User: The site is a mostly helical surface where exposed hydrophobic side chains sit among charges of both signs, so a binder has to cover the greasy parts without stranding a charge. The target is a putative Se/S carrier protein-like domain-containing protein from Treponema, possibly just one domain of it, and the binder is a nanobody.

Target: MKEYLITFHTHYDSLVCMRAVNKTDNAKTGELTAKLVPVPRSVSSSCGTALKLIFKEGLAFDKDYFSQFDYDAFYYLSEDGKYVEV

Starting nanobody: EVQLVESGGGLVQAGGSLRLSCAASGFSVSTNSLYWYRQAPGKEREWVAAIKKDGATAYADSVKGRFTISRDNSKNTVYLQMNSLKPEDTAVYYCNVYLRNEDGDVDEYWGQGTQVTVSS

Modelled complex:
């Protein structure tokens, strides 16, 4: 599985992104999971809400789909457990 | 009350152009992101374009360079200019907004849609 994390400027923006993603066919079939999580400390020292995305292997990741949302930053979770901005 | 009303759809030959309008009421287009989606028969509703609160725009790959989203704050209206239309652009086009509710969540709003048909 591949894991990504999206940070946002406001909680509203995180909700909009989560609602839109969860309406996709991939989310309805469970091939993509999107849920709100606390922002990890390694990503930011401030409290906040992020969107965690988990993709099943073989599902294509399309970052351009997310350009429609007002997000702050996009991270990939590396195999050694570090978030790398993409 | 919150409403979105799409108009401007129709029948057009391939290579032609149309401009869609989304008239909004009950909220301001100047302070909210708005979205165009489309749905072809038998397919899922897919994102087409967005205009963000700060005026920045984003487009799906299938329409980049051909479609332009814009807004007129004085008319509280969002537009989708569609150029170089192809038969695969045939769909019902919807405008969409998310607004904060009292529970700390968002409510989503959709217009009725406007049909665009592109003949070869």
């Amino acid at each position: 599985m591949k894991e990504y994390l999206i940070t946002f400027h406001t909680h509203y923006d995180s909700l909009v992104c989560m609602r839109a993603v969860n309406k996709t066919d991939n989310a309805k079939t469970g091939e993509l999971t999107a849920k709100l999580v606390p922002v990890p400390r390694s990503v930011s020292s401030s409290c906040g809400t992020a969107l965690k995305l988990i993709f099943k292997e073989g599902l294509a990741f399309d970052k351009d789909y997310f350009s429609q949302f007002d997000y702050d930053a996009f991270y990939y979770l590396s195999e050694d457990g570090k978030y790398v901005e993409v | 009350e919150v409403q979105l009303v799409e108009s401007g759809g129709g029948l057009v030959q391939a290579g032609g152009s149309l401009r869609l309008s989304c008239a909004a009421s009950g909220f301001s287009v100047s302070t909210n992101s708005l979205y165009w989606y489309r749905q072809a028969p038998g397919k899922e509703r897919e994102w087409v374009a967005a205009i963000k609160k700060d005026g920045a725009t984003a487009y799906a790959d299938s329409v980049k360079g051909r479609f332009t989203i814009s807004r007129d704050n004085s008319k509280n209206t969002v537009y989708l200019q569609m150029n170089s239309l192809k038969p695969e652009d045939t769909a019902v086009y919807y405008c969409n907004v998310y607004l904060r509710n009292e529970d700390g969540d968002v409510d989503e709003y959709w217009g009725q849609g406007t049909q665009v048909t592109v003949s070869s």

How should I read the comparisons?

Advisor: Every structure and outcome here is predicted by computation, and none is measured. Each variant is compared with the template, meaning the best design so far. Numbering runs sequentially along each chain, without an antibody scheme.

User: What happens with the nanobody's aspartate 107 to tryptophan, in CDR3?

Advisor: The variant ranks far worse. Asp107 has no steady contact with the target, yet with tryptophan there the complex cannot be modelled reliably. The contacts don't explain this, though a bulky ring might disturb the loop's shape.

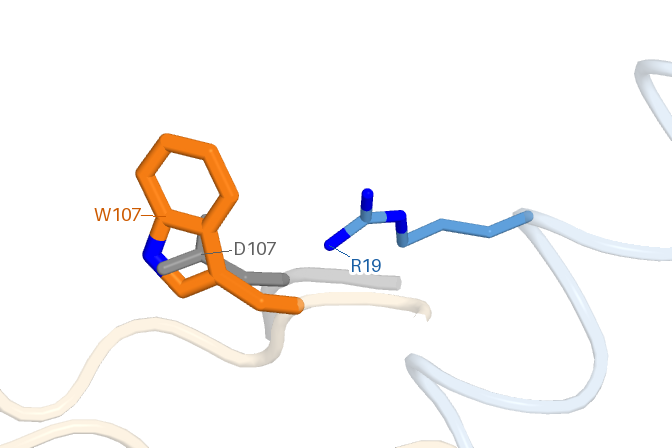
Aspartate 107 to tryptophan with target Arg19, showing the old side chain in gray, the new in orange and the target in blue. Dashes in these pictures mark polar contacts in a single prediction; the text goes by what most predictions agree on, which may be fewer bonds.

User: And next door, valine 106 to glutamine?

Advisor: The modelled interaction gets much weaker. Val106 rests against the target's Tyr12 and Leu15, while the glutamine variant finds no dependable binding arrangement. A longer side chain with a polar tip is probably a poor match for that hydrophobic patch.

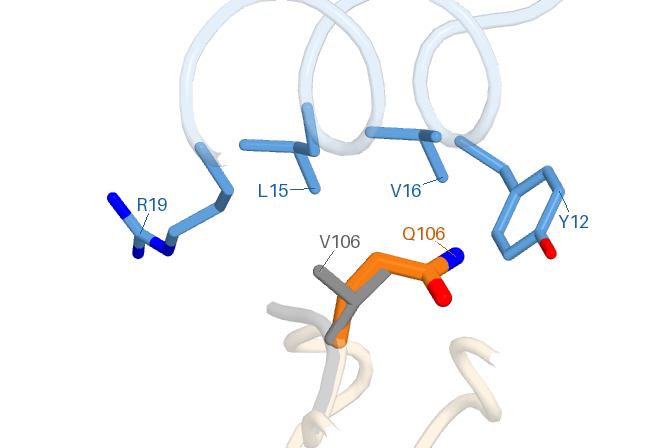
Valine 106 to glutamine, overlaid on the template's pose, with target Tyr12, Leu15, Val16 and Arg19.

User: What about valine 106 to tyrosine?

Advisor: This also ranks far worse, again without a trustworthy pose. Tyrosine offers plenty of nonpolar surface, so that alone seems insufficient. Both replacements are larger and more polar than valine, suggesting that the spot by the target's Tyr12 and Leu15 suits something compact and hydrophobic.

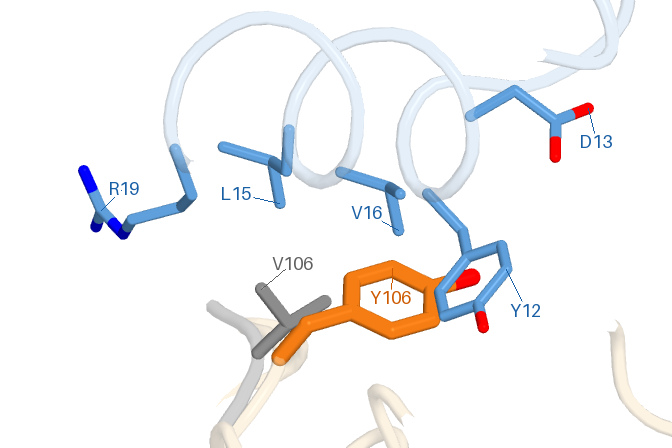
Valine 106 to tyrosine, overlaid on the template's pose, with target Tyr12, Asp13, Leu15, Val16 and Arg19.

User: How does arginine 100 to asparagine fare, also in CDR3?

Advisor: The ranking is about the same. Asparagine lies against the target's Tyr12 just as arginine does, so the positive charge appears dispensable. Elsewhere, the nanobody's Tyr98 gains packing with Tyr12, and its Glu108 loses packing with target Lys23. The template keeps Arg100.

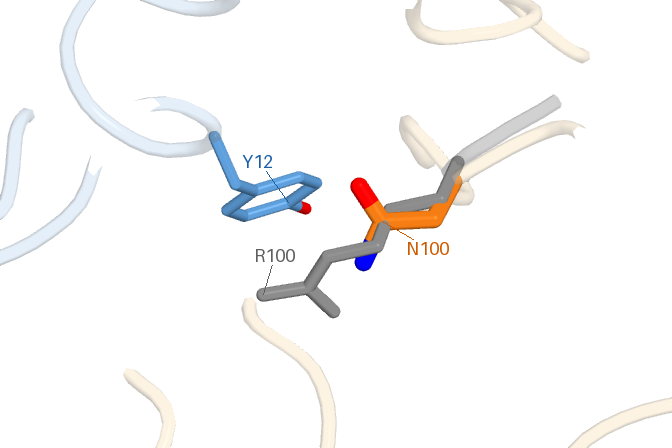
Arginine 100 to asparagine, with target Tyr12.

User: What does aspartate 105 to methionine do in that loop?

Advisor: It weakens the modelled interaction. Asp105 forms a salt bridge with the target's Arg19, and methionine trades this for contact with target Leu15. The added hydrophobic packing apparently does not repay the loss of the charge pair, so Asp105 stays.

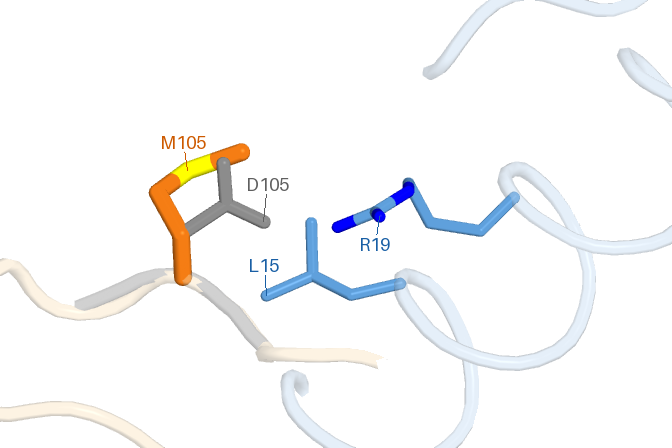
Aspartate 105 to methionine, with target Leu15 and Arg19.

User: Over in CDR1, what about serine 33 to lysine?

Advisor: That variant ranks far worse. Ser33 hydrogen-bonds to Asp70 in a target loop, and with lysine the prediction no longer settles on a credible complex. Although the charge would complement Asp70, the long side chain may not fit where a small hydroxyl does.

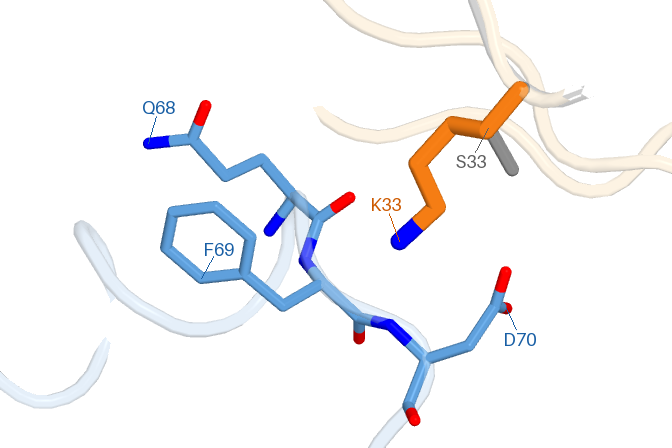
Serine 33 to lysine, overlaid on the template's pose, with target Gln68, Phe69 and Asp70.

User: Back in CDR3, how about tyrosine 98 to arginine?

Advisor: The predicted interaction becomes much weaker. Tyr98 sits against the target's Val16, hydrogen-bonds to its Lys23, and makes a backbone hydrogen bond with its Tyr12. Arginine yields no reliable pose. It removes the ring and brings a positive charge near the target's Arg19 and Lys23, either of which could be costly.

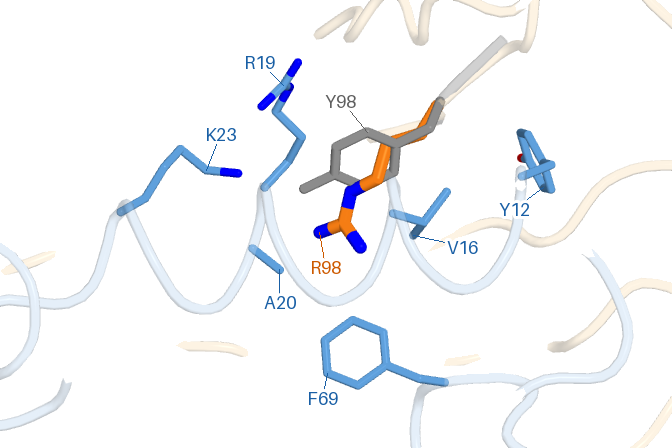
Tyrosine 98 to arginine, overlaid on the template's pose, with target Tyr12, Val16, Arg19, Ala20, Lys23 and Phe69.

User: And tyrosine 98 to tryptophan?

Advisor: This one ranks better and becomes the template. Trp98 keeps the backbone hydrogen bond with the target's Tyr12 and the contact with Val16, and spreads along the helix onto Arg19 and Ala20. The nanobody's Val106 now reaches Val16 too. The hydrogen bond to Lys23 is gone, so broad ring coverage seems to be worth more here than tyrosine's hydroxyl.

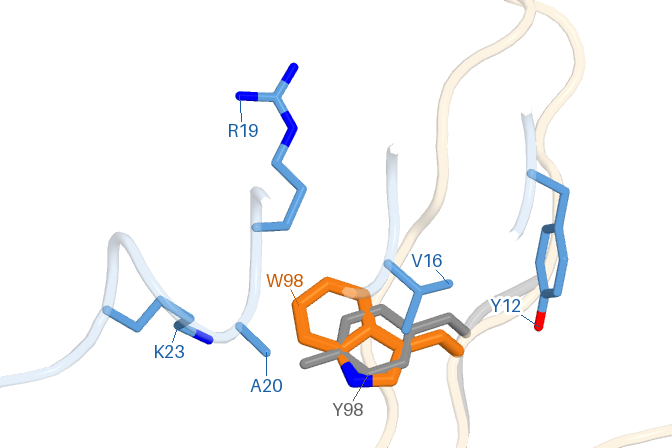
Tyrosine 98 to tryptophan, with target Tyr12, Val16, Arg19, Ala20 and Lys23.

User: In CDR2, what comes of lysine 53 to arginine?

Advisor: The modelled interaction is essentially unchanged. In this template, Lys53 already forms salt bridges with the target's Asp13 and Asp70. Arginine keeps them and adds contact with target Tyr12, while the nanobody's Lys52 loses its packing against target Gln68. With the same charge pairing either way, there may be little to gain, and Lys53 stays.

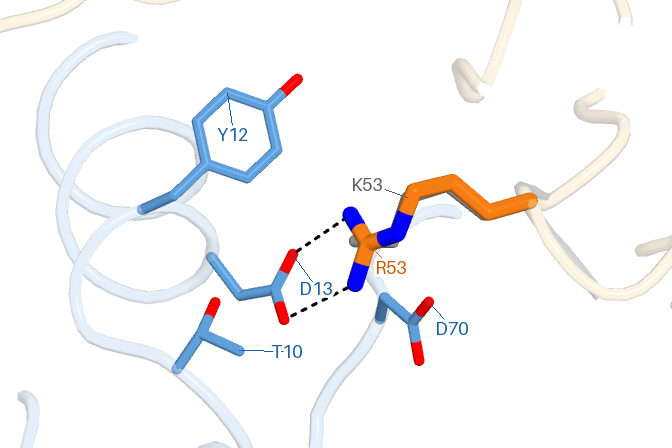
Lysine 53 to arginine, with target Thr10, Tyr12, Asp13 and Asp70.

User: What about lysine 53 to histidine?

Advisor: Histidine ranks worse. The salt bridges to the target's Asp13 and Asp70 disappear, leaving only a glancing contact with Asp70, and the nanobody's Lys52 again comes away from target Gln68. Being shorter and mostly uncharged at neutral pH, histidine is probably ill-equipped to span these acids.

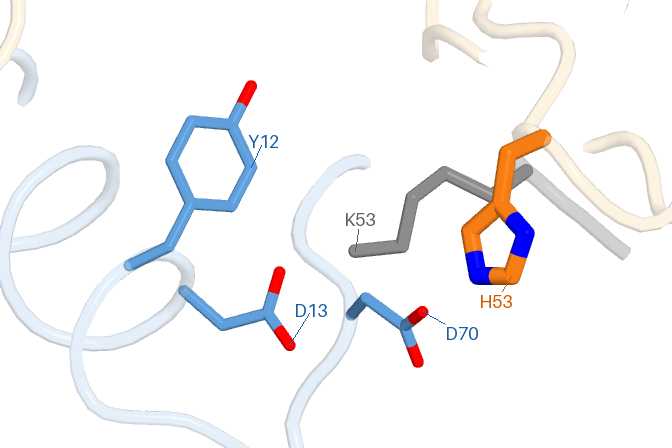
Lysine 53 to histidine, with target Tyr12, Asp13 and Asp70.

User: How does glutamate 108 to aspartate do, in CDR3?

Advisor: The modelled interaction gets stronger, and Asp108 joins Trp98 in the template. Glutamate both packs against the target's Lys23 and forms a salt bridge with it; aspartate keeps just the bridge. Elsewhere, the nanobody's framework Glu44 gains a hydrogen bond to the backbone of target Asp25, while its Lys53 loses the bridge to target Asp70. The shorter acid may let the nanobody sit a little differently, but the contacts don't establish why it helps.

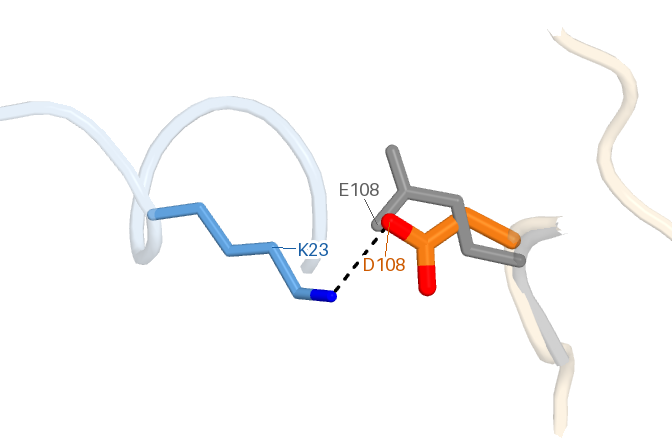
Glutamate 108 to aspartate, with target Lys23.

User: What does lysine 53 to arginine do on this template?

Advisor: Now it ranks better, and Arg53 is carried forward. Here Lys53 pairs only with the target's Asp13, whereas arginine reaches Asp70 as well, although the nanobody's Ser33 loses its hydrogen bond to Asp70 and its Lys52 stops packing there. Arginine's longer reach and broad charged group plausibly restore a bridge that lysine still makes in the earlier template. The value of a replacement can depend on the rest of the design.

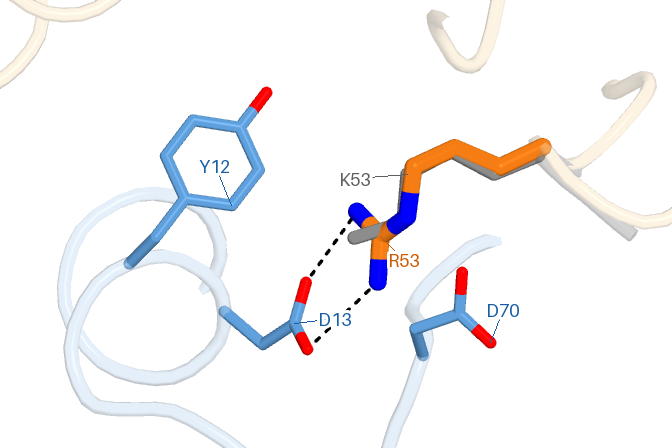
Lysine 53 to arginine, with target Tyr12, Asp13 and Asp70.

User: What about aspartate 108 to arginine?

Advisor: The variant ranks far worse, with no dependable pose. Asp108 pairs with the target's Lys23, so reversing the charge would be expected to turn attraction into repulsion, besides adding bulk.

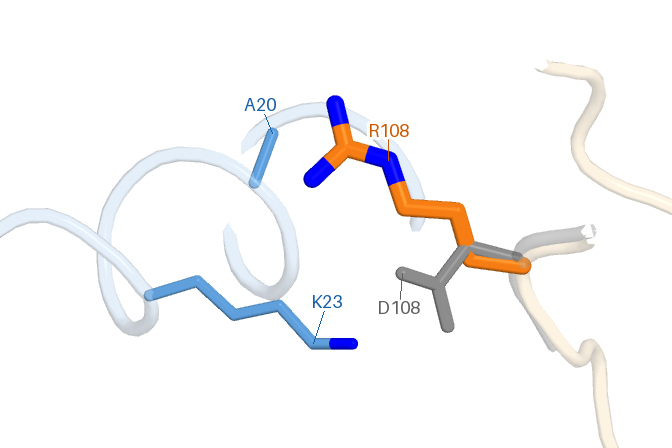
Aspartate 108 to arginine, overlaid on the template's pose, with target Ala20 and Lys23.

User: And aspartate 108 to tyrosine?

Advisor: The modelled interaction is much weaker. Tyrosine does lie against the target's Lys23, but the salt bridge is lost. Touching the lysine appears to be no substitute for matching its charge.

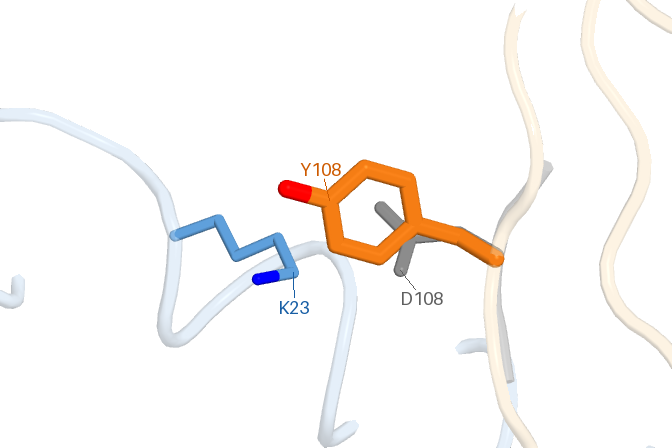
Aspartate 108 to tyrosine, with target Lys23.

User: In CDR2, how does tyrosine 59 to histidine compare?

Advisor: It ranks about level with the template, which keeps Tyr59. Tyrosine only grazes the target's Asp64 and Ser67, and histidine only grazes Asp64. So marginal a position probably contributes little with either ring.

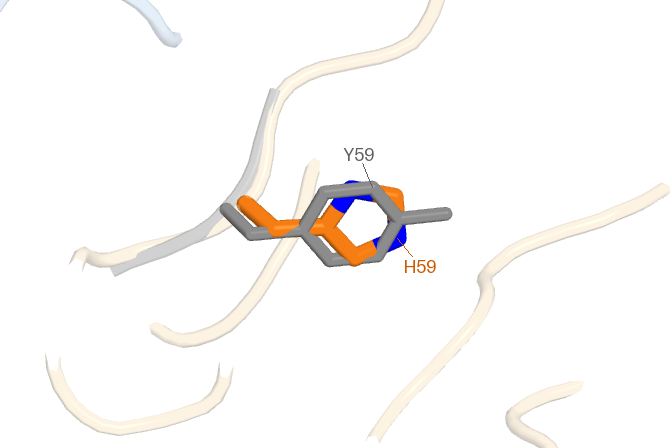
Tyrosine 59 to histidine, with no target residue close enough to be drawn.

User: What happens with aspartate 108 to tryptophan?

Advisor: It ranks far worse. The salt bridge to the target's Lys23 is no longer possible, and no convincing complex emerges. The ring that suits position 98 seems out of place here, where it adds bulk and removes a charge.

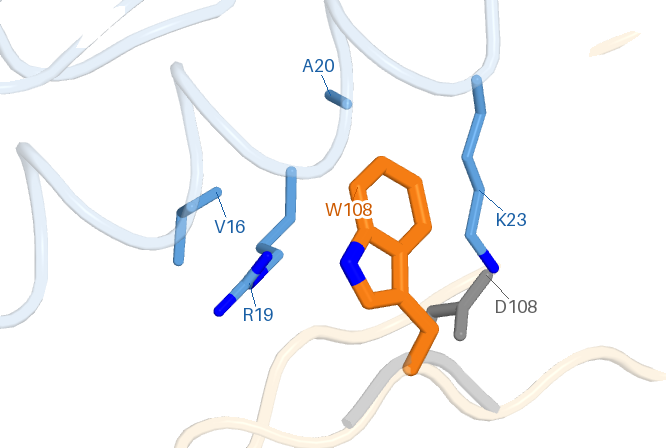
Aspartate 108 to tryptophan, overlaid on the template's pose, with target Val16, Arg19, Ala20 and Lys23.

User: And aspartate 108 to asparagine?

Advisor: The modelled interaction gets weaker. Asparagine merely brushes the target's Lys23 in place of the salt bridge, and the nanobody's Lys52 regains contact with target Asp70 without making up the difference. Because asparagine is nearly aspartate's size, this points to the charge itself mattering. The steeper losses with arginine, tyrosine and tryptophan suggest that bulk adds a further penalty.

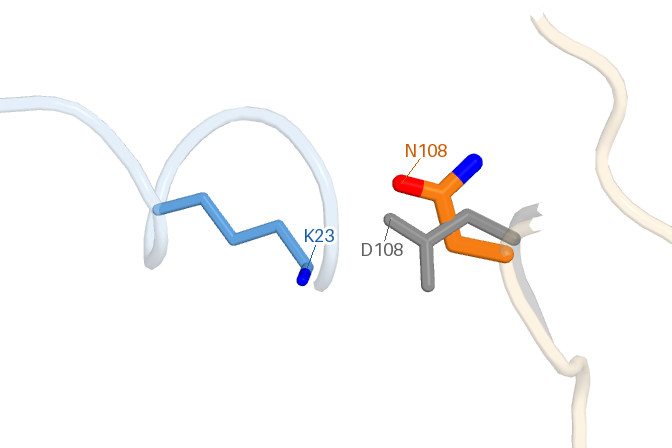
Aspartate 108 to asparagine, with target Lys23.

User: Which design comes out best overall?

Advisor: The one combining tyrosine 98 to tryptophan, glutamate 108 to aspartate and lysine 53 to arginine. It ranks far better than the starting nanobody, and its interface is predicted with confidence.

Final nanobody: EVQLVESGGGLVQAGGSLRLSCAASGFSVSTNSLYWYRQAPGKEREWVAAIKRDGATAYADSVKGRFTISRDNSKNTVYLQMNSLKPEDTAVYYCNVWLRNEDGDVDDYWGQGTQVTVSS

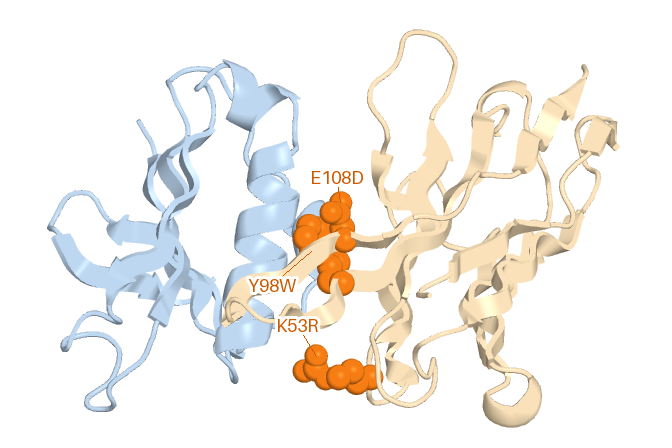
The whole final complex, with the target in pale blue, the nanobody in pale orange and the side chains that differ from the start as orange spheres.

User: So what does this target want from a binder?

Advisor: The predictions favor a hydrophobic center with matched charges around it. In CDR3, a broad aromatic at 98, with tryptophan the best of those tried, covers the target's Val16, Arg19, Ala20 and Lys23. A compact valine at 106 fits against target Tyr12, Leu15, Val16 and Arg19. Acids at 105 and 108 pair with target Arg19 and Lys23, with the shorter aspartate preferred at 108. In CDR2, a long positive side chain at 53, arginine in the final setting, spans target Asp13 and Asp70.

The nanobody's Tyr35, Tyr37, Trp47 and Ala50 gather around target Gln68, its Lys52 and Ala58 meet Ser67, and its Lys64 pairs with target Asp64, but these positions are untested. Positions 59 and 100 each tolerate the one replacement tried.

The predictions argue against removing the charge at 53, 105 or 108, putting arginine at 98, or using larger, more polar side chains at 106. They also disfavor lysine at 33, bulky residues at 108, and tryptophan at 107, even though the aspartate there has no steady hold on the target.